# A minibinder against an archaeal glucosamine-phosphate N-acetyltransferase

The binder covered the N-terminal strand of an archaeal glucosamine-phosphate N-acetyltransferase and one face of a neighboring helix. The strand offered backbone groups for hydrogen bonding and a run of isoleucines and methionines, while the helix mixed small side chains with charged ones.

Target sequence: MIIMSEIIIREIEENDLENGFLESLDFLRKASNIDRVKAREILKKIINDLNHIIHVAIDDNKIVGSTTLLIEQKFIHEGGLVGHIEDVVVRKDYEGKGVGMKLIRSLLACAEEKNCYKTILDCKDDVKPFYEKIGFHEESNGMRYDHN

Starting binder sequence: MRIIVQPVRVVARDAGEVERLLERIRRDVAPVKAPEDSLSIVSEFAGPAEGGGEVFNIDVDIASRDRRRGDAMAARVRAGFARADREQRRRAQ

Modelled complex:
């Protein structure tokens, strides 16, 4: 008996707005009620920014997860680059199937290819073991200031 | 870059049967794989199967900068597992 599935991980494309990308973000925070003209303008800007990379995970032509890599130019480390992972979301029924790990690893490969000297993120304590399994280690505290 | 992840669960007689299956699949993929592409296949024993045999979890990762080559490799992997499944079902009858 052999059971097989298939998940595609790739960079986001404009059509992904029509394939449930915004709805997939709703698990993280409500995103799907944005004006669609505005959403397309935002996505075009992101796609044209070499330092803003979004990868999506697709099963059966539906987006089941996504995450973002932002690349920050620094003066320190002789003009070094730092990757920032943001907006990690995986649909609940795909948790525990390795989708999140594959998404993060795909962006770590992008960061390595661009010669980032580190990649960092913030996470809550309950998901820390997930990132440690990938190879992250705890470094410092996250701090938040609200501008409202 | 296009990454195709194909998790596979196989019930086989032993690890040797799995390794022969994976070798056959690698051969089937080779004609459509470029040197810069990646095909990674990792097998892990996952315990005895209900009804006999051994369970293996197989993680297939395909990476290619060419969408058509990536999809062709995935199709060959899929066909290889489908062929093996048919062969198993014939033996069980």
């Amino acid at each position: 008996m052999i059971i097989m599935s298939e998940i595609i991980i790739r960079e986001i494309e404009e059509n992904d707005l029509e394939n449930g990308f915004l709805e997939s973000l709703d698990f993280l925070r409500k995103a799907s009620n944005i004006d669609r003209v505005k959403a397309r303008e935002i996505l075009k800007k992101i796609i044209n920014d070499l330092n803003h990379i979004i990868h999506v995970a697709i099963d059966d032509n539906k987006i089941v997860g996504s995450t973002t890599l932002l690349i920050e130019q620094k003066f320190i480390h002789e003009g070094g680059l730092v990757g920032h992972i943001e907006d990690v979301v995986v649909r609940k029924d795909y948790e525990g199937k390795g989708v999140g790990m594959k998404l993060i690893r795909s962006l770590l490969a992008c960061a390595e290819e661009k010669n980032c000297y580190k990649t960092i993120l913030d996470c809550k304590d309950d998901v820390k073991p997930f990132y440690e399994k990938i190879g992250f280690h705890e470094e410092s505290n996250g701090m938040r200031y609200d501008h409202n | 870059m296009r990454i195709i992840v194909q998790p596979v669960r196989v019930v086989a007689r032993d690890a040797g049967e799995v390794e022969r299956l994976l070798e056959r699949i690698r051969r089937d993929v080779a004609p459509v794989k470029a040197p810069e592409d990646s095909l990674s296949i990792v097998s892990e024993f996952a315990g005895p199967a209900e009804g006999g045999g051994e369970v293996f979890n197989i993680d297939v990762d395909i990476a290619s900068r060419d969408r058509r080559r990536g999809d062709a490799m995935a199709a060959r992997v899929r066909a290889g597992f489908a062929r093996a499944d048919r062969e198993q079902r014939r033996r069980a009858q």

All structures and binding changes described here were computed, not measured. In the starting model, the binder's first strand paired with the target's strand, supported by its own third strand and second helix. Each variant was compared with its parent, the best design up to that point.

## The paired strands and their flanks

The first variant combined P7L and R9P. Binder P7 and R9 had made backbone hydrogen bonds with target S5 and I3, respectively. The prediction read as a loss in affinity. Both bonds disappeared, as did the one from binder V11 to target M1. Proline lacks an amide hydrogen, so P9 plausibly interrupted the strand pairing, although it was not tested alone.

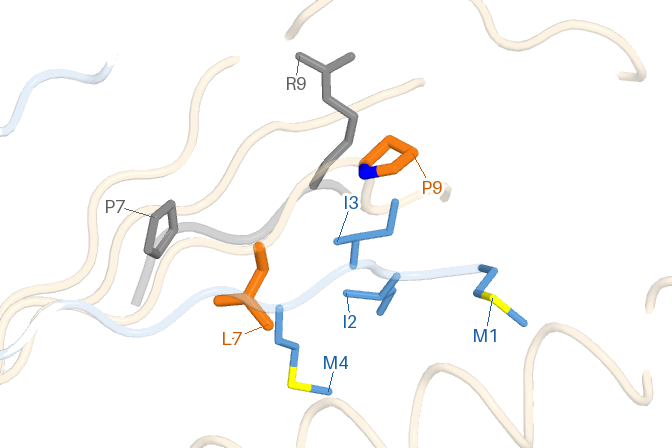
P7L and R9P beside target M1, I2, I3 and M4, with old side chains gray, new ones orange and target residues blue. In every panel, a dashed line is a polar contact in that particular model; some don't hold up in repeat predictions, and the text doesn't count them.

V8L and D85A came next. Binder V8 had rested against target M4, while D85 touched target I2 and hydrogen-bonded to its backbone. This variant was predicted to bind far less strongly than the parent. No reliable pose emerged, leaving crowding by leucine and loss of the aspartate's bond as possible causes.

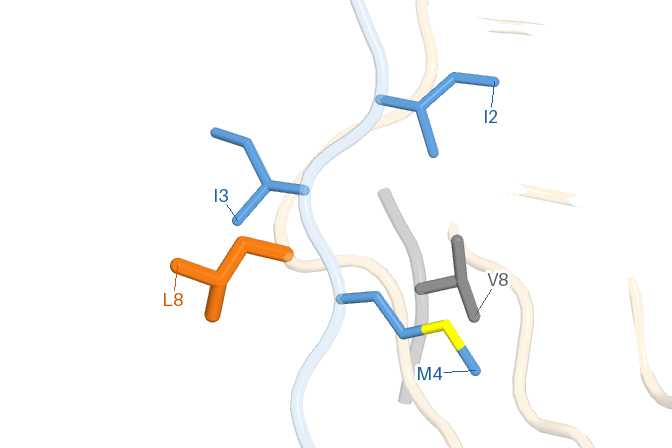
V8L near target I2, I3 and M4.

L21I and R78M altered both binder helices. L21 had only grazed target I2, whereas R78 lay against target M4 and formed a salt bridge with E6. Computed binding was sharply down, and the binder could not be placed with confidence. Methionine cannot form a salt bridge, which made R78M the likelier cause.

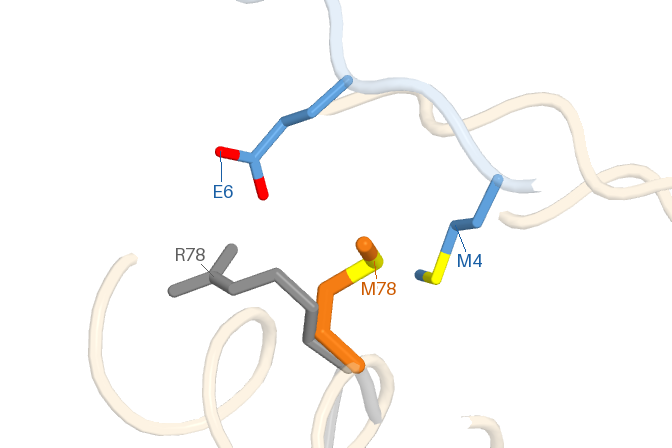
R78M near target M4 and E6.

V8L was then paired with D85N, again changing the residues that met target M4 and I2. The likely result was a large loss in predicted affinity, with no dependable pose. Asparagine can still form hydrogen bonds, so suspicion fell on the shared V8L. The smaller, β-branched valine may have suited the strand better.

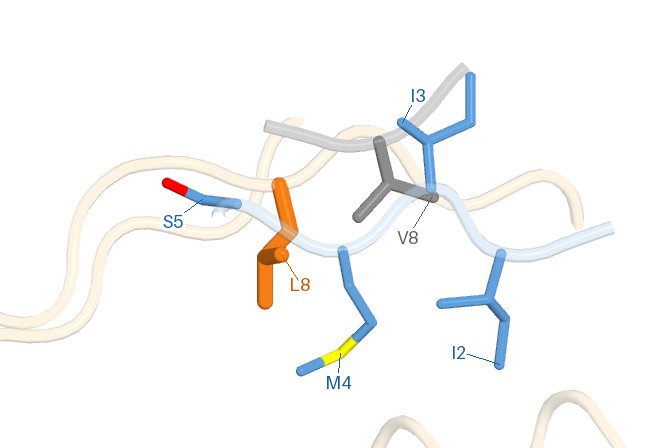
V8L alongside target I2, I3, M4 and S5.

D61A and Q88M replaced two polar residues. Binder D61 had formed a salt bridge with target K102, and Q88 a hydrogen bond with the backbone of target M1. The modelled variant bound less strongly than the parent. A61 scarcely reached the lysine, and M88 settled against target I2. That nonpolar contact apparently did not repay the two polar interactions lost.

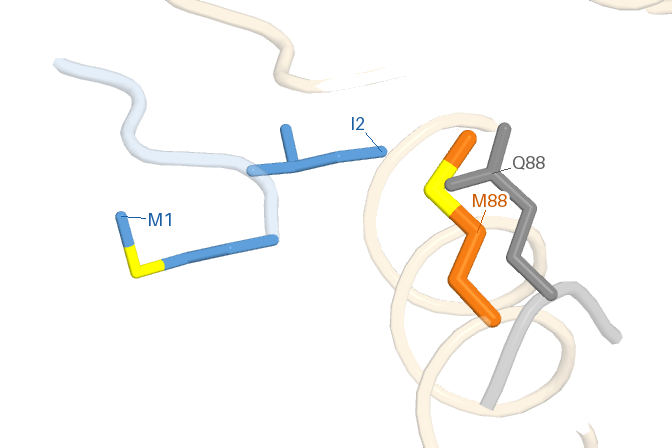
Q88M beside target M1 and I2.

D85W and Q88W put tryptophans where the binder had hydrogen-bonded to the backbone of target I2 and M1. Predicted binding was about flat, and the parent was kept. W85 covered both target residues and W88 leaned on I2, so added nonpolar burial may have offset the missing bonds.

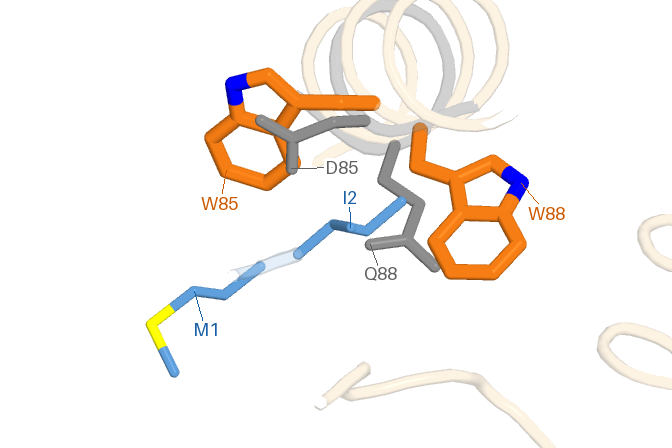
D85W and Q88W beside target M1 and I2.

I3W enlarged a binder residue that paired with target I9 and touched S106, while F81L shrank one lying against target I2 and M4. The model pointed to a large loss in affinity and gave no trustworthy pose. Either crowding by the indole or a gap left by the phenyl ring could have been responsible.

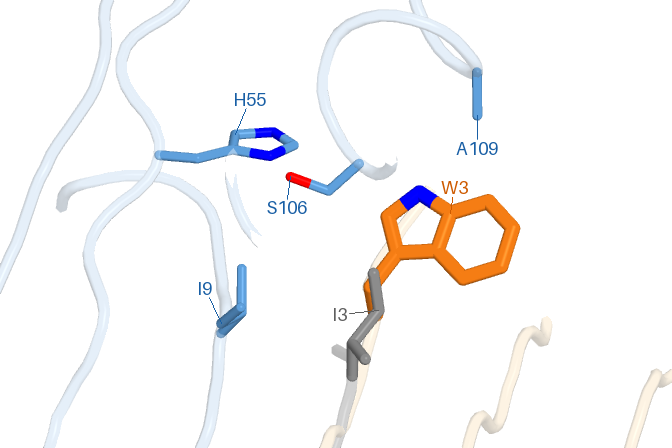
I3W among target I9, H55, S106 and A109.

P7L was next combined with D85S. Binder P7 had paired with target S5, and D85 had bonded to the backbone of target I2. This variant was expected to bind more strongly, and it became the parent. L7 kept the backbone bond, while S85 touched target I2 without bonding to it. Binder I4 and V5 gained contacts with target I8 and I7. Removing proline may have let the strand lie more regularly, and the result cast further suspicion on R9P in the first variant.

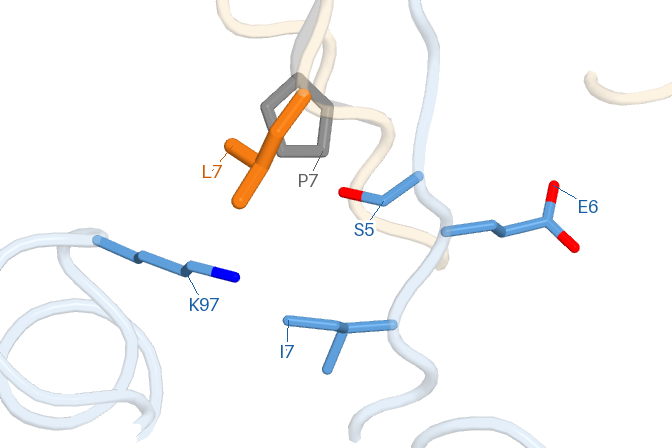
P7L near target S5, E6, I7 and K97.

V55I and S85D followed. Binder V55 had no consistent target contact, and S85 rested on target I2. Predicted binding was up, and both substitutions were carried forward. The restored aspartate regained its hydrogen bond to the backbone of target I2, a plausible benefit. I55 still made no lasting contact, though it may have improved packing within the binder.

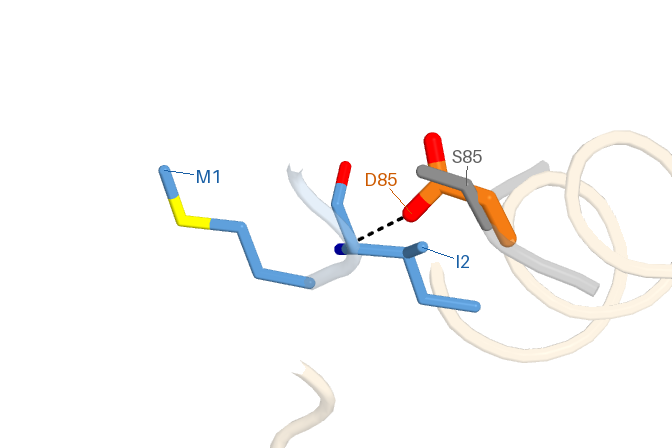
S85D beside target M1 and I2.

## The first strand beside the target helix

I3H and I4M changed neighboring residues. Binder I3 had paired with target I9 and touched S106, while I4 lay against target E6 and I8. The prediction indicated a large loss in affinity. H3 touched S106 but lost the backbone bond, and the new methionine only brushed target I9 and R10. The strand slid two residues along the target, pairing binder V5 with target I9 and binder L7 with target I7. Replacing two strand-favoring isoleucines may have loosened the original alignment.

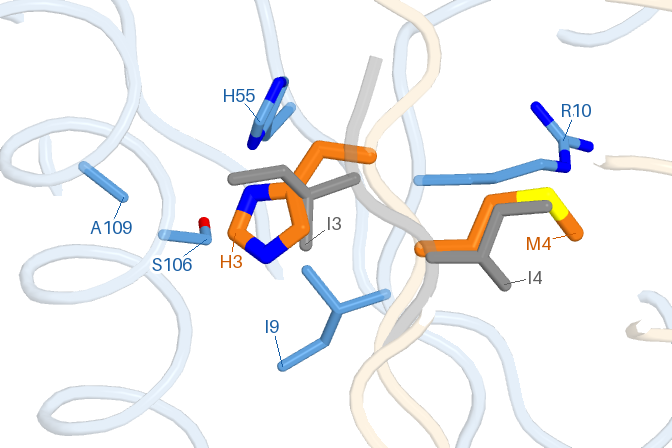
I3H and I4M near target I9, R10, H55, S106 and A109.

The next substitutions were V5Y and Q6I. Binder V5 had paired with target I7 and touched K102, while Q6 contacted target M4 and hydrogen-bonded to E6. In the model, this variant bound more strongly, and it became the parent.

The register, meaning which residues faced each other across the strands, moved by two. Y5 now paired with target I9 and lay against K102 and S106, while I6 met target I8. Binder I3 moved onto target A109, binder M1 reached target E113, and binder R2 formed a salt bridge with target E13. The tyrosine ring probably suited the lysine's long aliphatic stem, and isoleucine gave target I8 a nonpolar neighbor, but their contributions were not separated. The preceding variant had slid similarly, so the register alone was evidently insufficient.

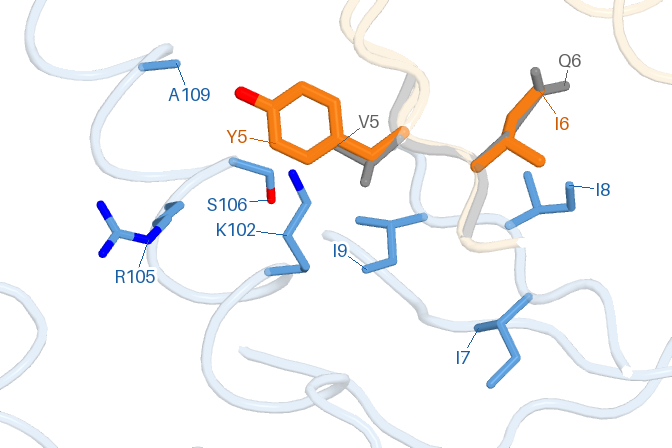
V5Y and Q6I with target I7, I8, I9, K102 and S106.

Y5M and L7F altered two binder residues that touched target K102 and paired with target I9 and I7, respectively. The call was for sharply lower predicted binding. The strand returned to its earlier register, with M5 bonded to target I7 and F7 to target S5. Although F7 found contacts with target I7 and K97, the salt bridge to target E13 was lost. The tyrosine, the leucine or both may have helped hold the parent's alignment.

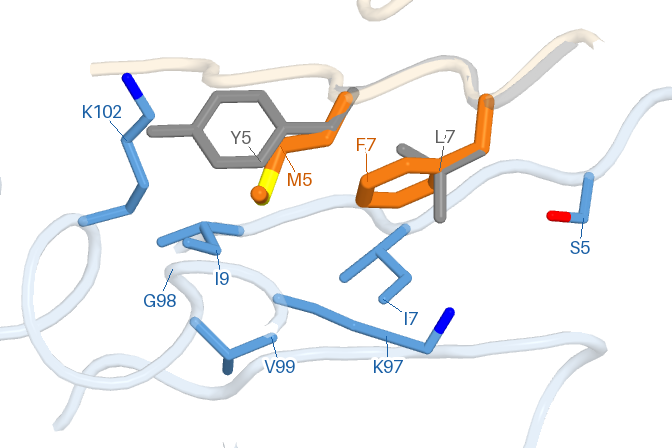
Y5M and L7F near target S5, I7, I9, K97 and K102.

## The target's N-terminus and the charged rim

R9T and E17Y acted near the start of the target chain. Binder R9 had made backbone bonds with target M4 and S5, and E17 had bonded to the backbone of target M1. The calculation suggested a large drop in affinity. T9 paired with target I3 instead, Y17 hardly touched target I2, and binder Y5 lost its bond to target I9. Contacts at this end therefore seemed to support pairing farther along the strand.

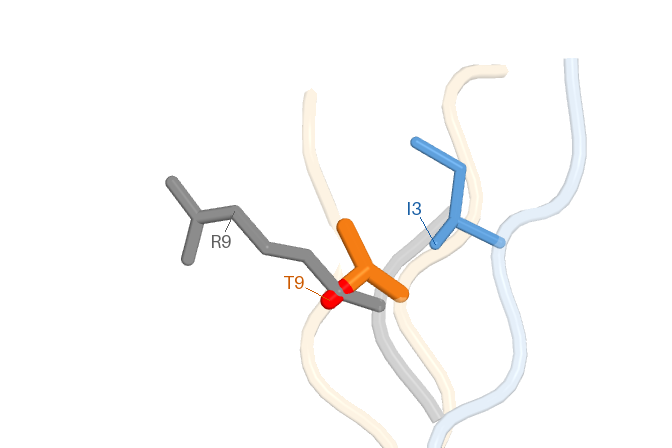
R9T beside target I3.

A12S and D61L affected separate sites, binder A12 having touched target M1 and D61 having formed the salt bridge with target K102. The variant was computed to bind far less strongly than the parent. Neither new residue kept a stable target contact, and binder I3 slipped back to pair with target I9. Losing a nonpolar contact and a charge pair together may have released the parent's pose.

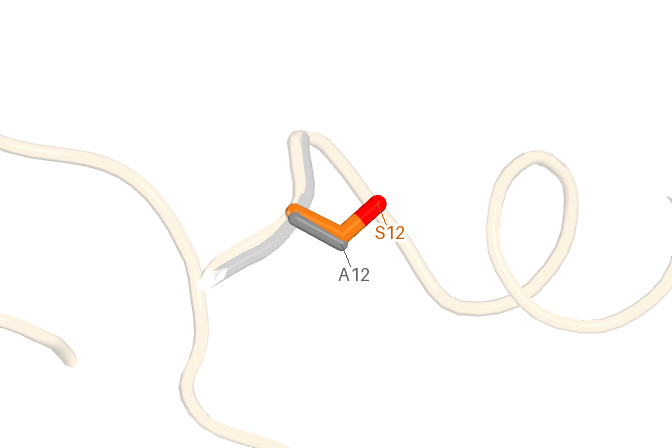
A12S, with no target residue close enough to be drawn.

In L7K and R65N, the original leucine had paired with target I7 and touched K102, while the arginine formed a salt bridge with target E113. Modelled binding was down. K7 paired with target S5 in the earlier register, and N65 made no sustained contact. Repulsion between K7 and target K102 in the parent's alignment, or the missing salt bridge, could have accounted for this.

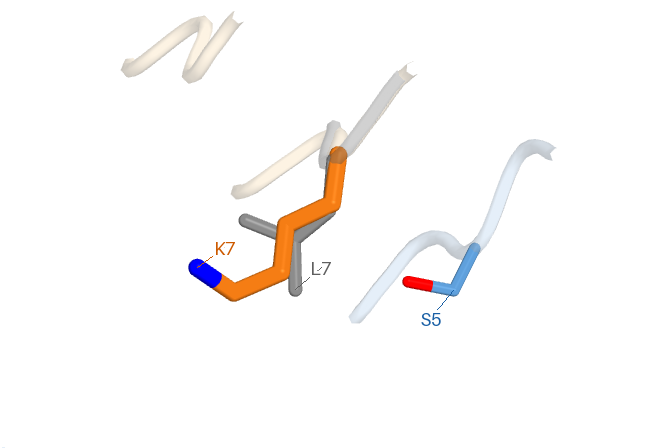
L7K beside target S5.

R2P and L21Y changed opposite ends of the interface. Binder R2 had formed the salt bridge with target E13, despite the nearby positive charge of target R10, and L21 had rested on target M1. The forecast was a large loss in affinity. The pose moved, leaving P2 only skimming target I9 and R10, and Y21 grazing target I2. Proline removed the charge and probably distorted the strand, while tyrosine may have been too bulky beside the target's methionine.

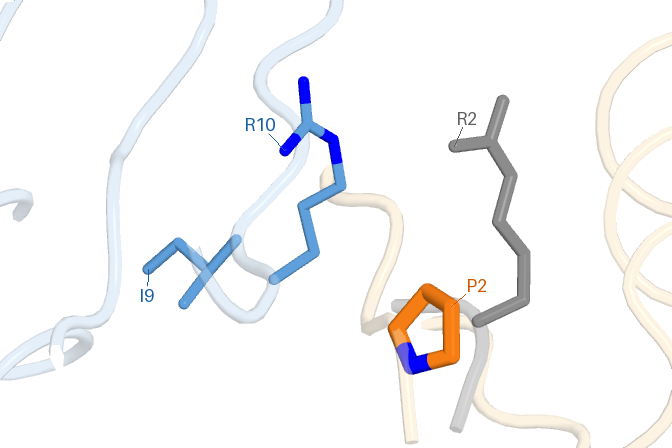
R2P near target I9 and R10.

A84M and D85L made the second helix more hydrophobic. Binder A84 had scarcely met target M1, whereas D85 touched target I3 and bonded to its backbone. Predicted binding was far weaker than the parent's. Both new side chains settled on target I2, and the earlier register returned. Position 85 had tolerated serine and tryptophan in that register, so the aspartate's bond may have mattered more in the shifted one, unless M84 was responsible.

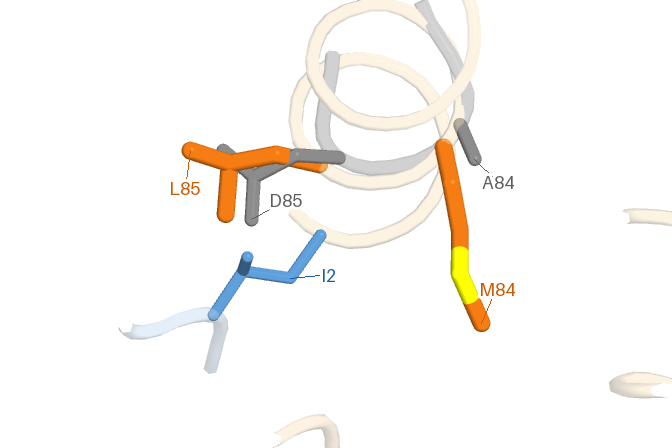
A84M and D85L beside target I2.

## The interface as a whole

The best design was the V5Y and Q6I variant, which also carried P7L and V55I. It had a confidently modelled interface and was predicted to bind far better than the start.

Final binder sequence: MRIIYILVRVVARDAGEVERLLERIRRDVAPVKAPEDSLSIVSEFAGPAEGGGEIFNIDVDIASRDRRRGDAMAARVRAGFARADREQRRRAQ

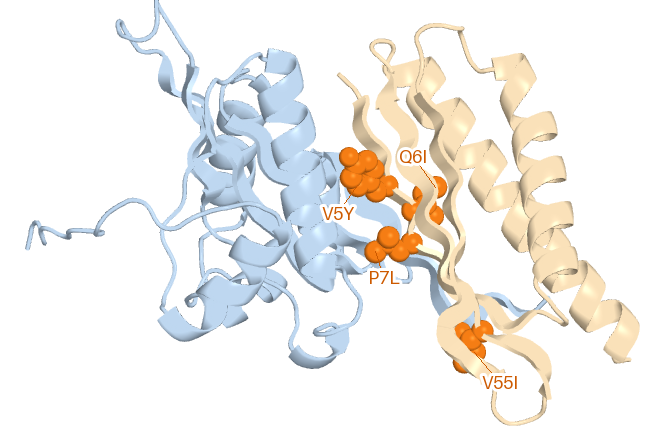
The final complex, with the target pale blue, the binder pale orange and side chains that differ from the start as orange spheres.

The predictions favored an unbroken binder strand, paired to the target through the backbones of positions 5, 7, 9 and 11. The preferred side chains were tyrosine at 5 and leucine at 7 against target K102, isoleucine at 6 against target I8, and isoleucine at 3 against target A109 and C110. Nonpolar residues enclosed the target's N-terminal segment, with binder V8 and F81 on target I3, binder A12 and L21 on target M1, and binder I55 on target M4.

Around this core, the models favored complementary charges, joining binder D61 to target K102, R65 to target E113, R78 to target E6, and R2 and R67 to target E13. Binder E17, D85 and Q88 supplied hydrogen bonds to the target's N-terminal backbone. Because substitutions came in pairs, the cautions were inferences. The predictions disfavored proline in the pairing strand, aromatic rings at binder position 3, leucine at 8, lysine at 7, and the exchange of salt-bridging residues for neutral ones.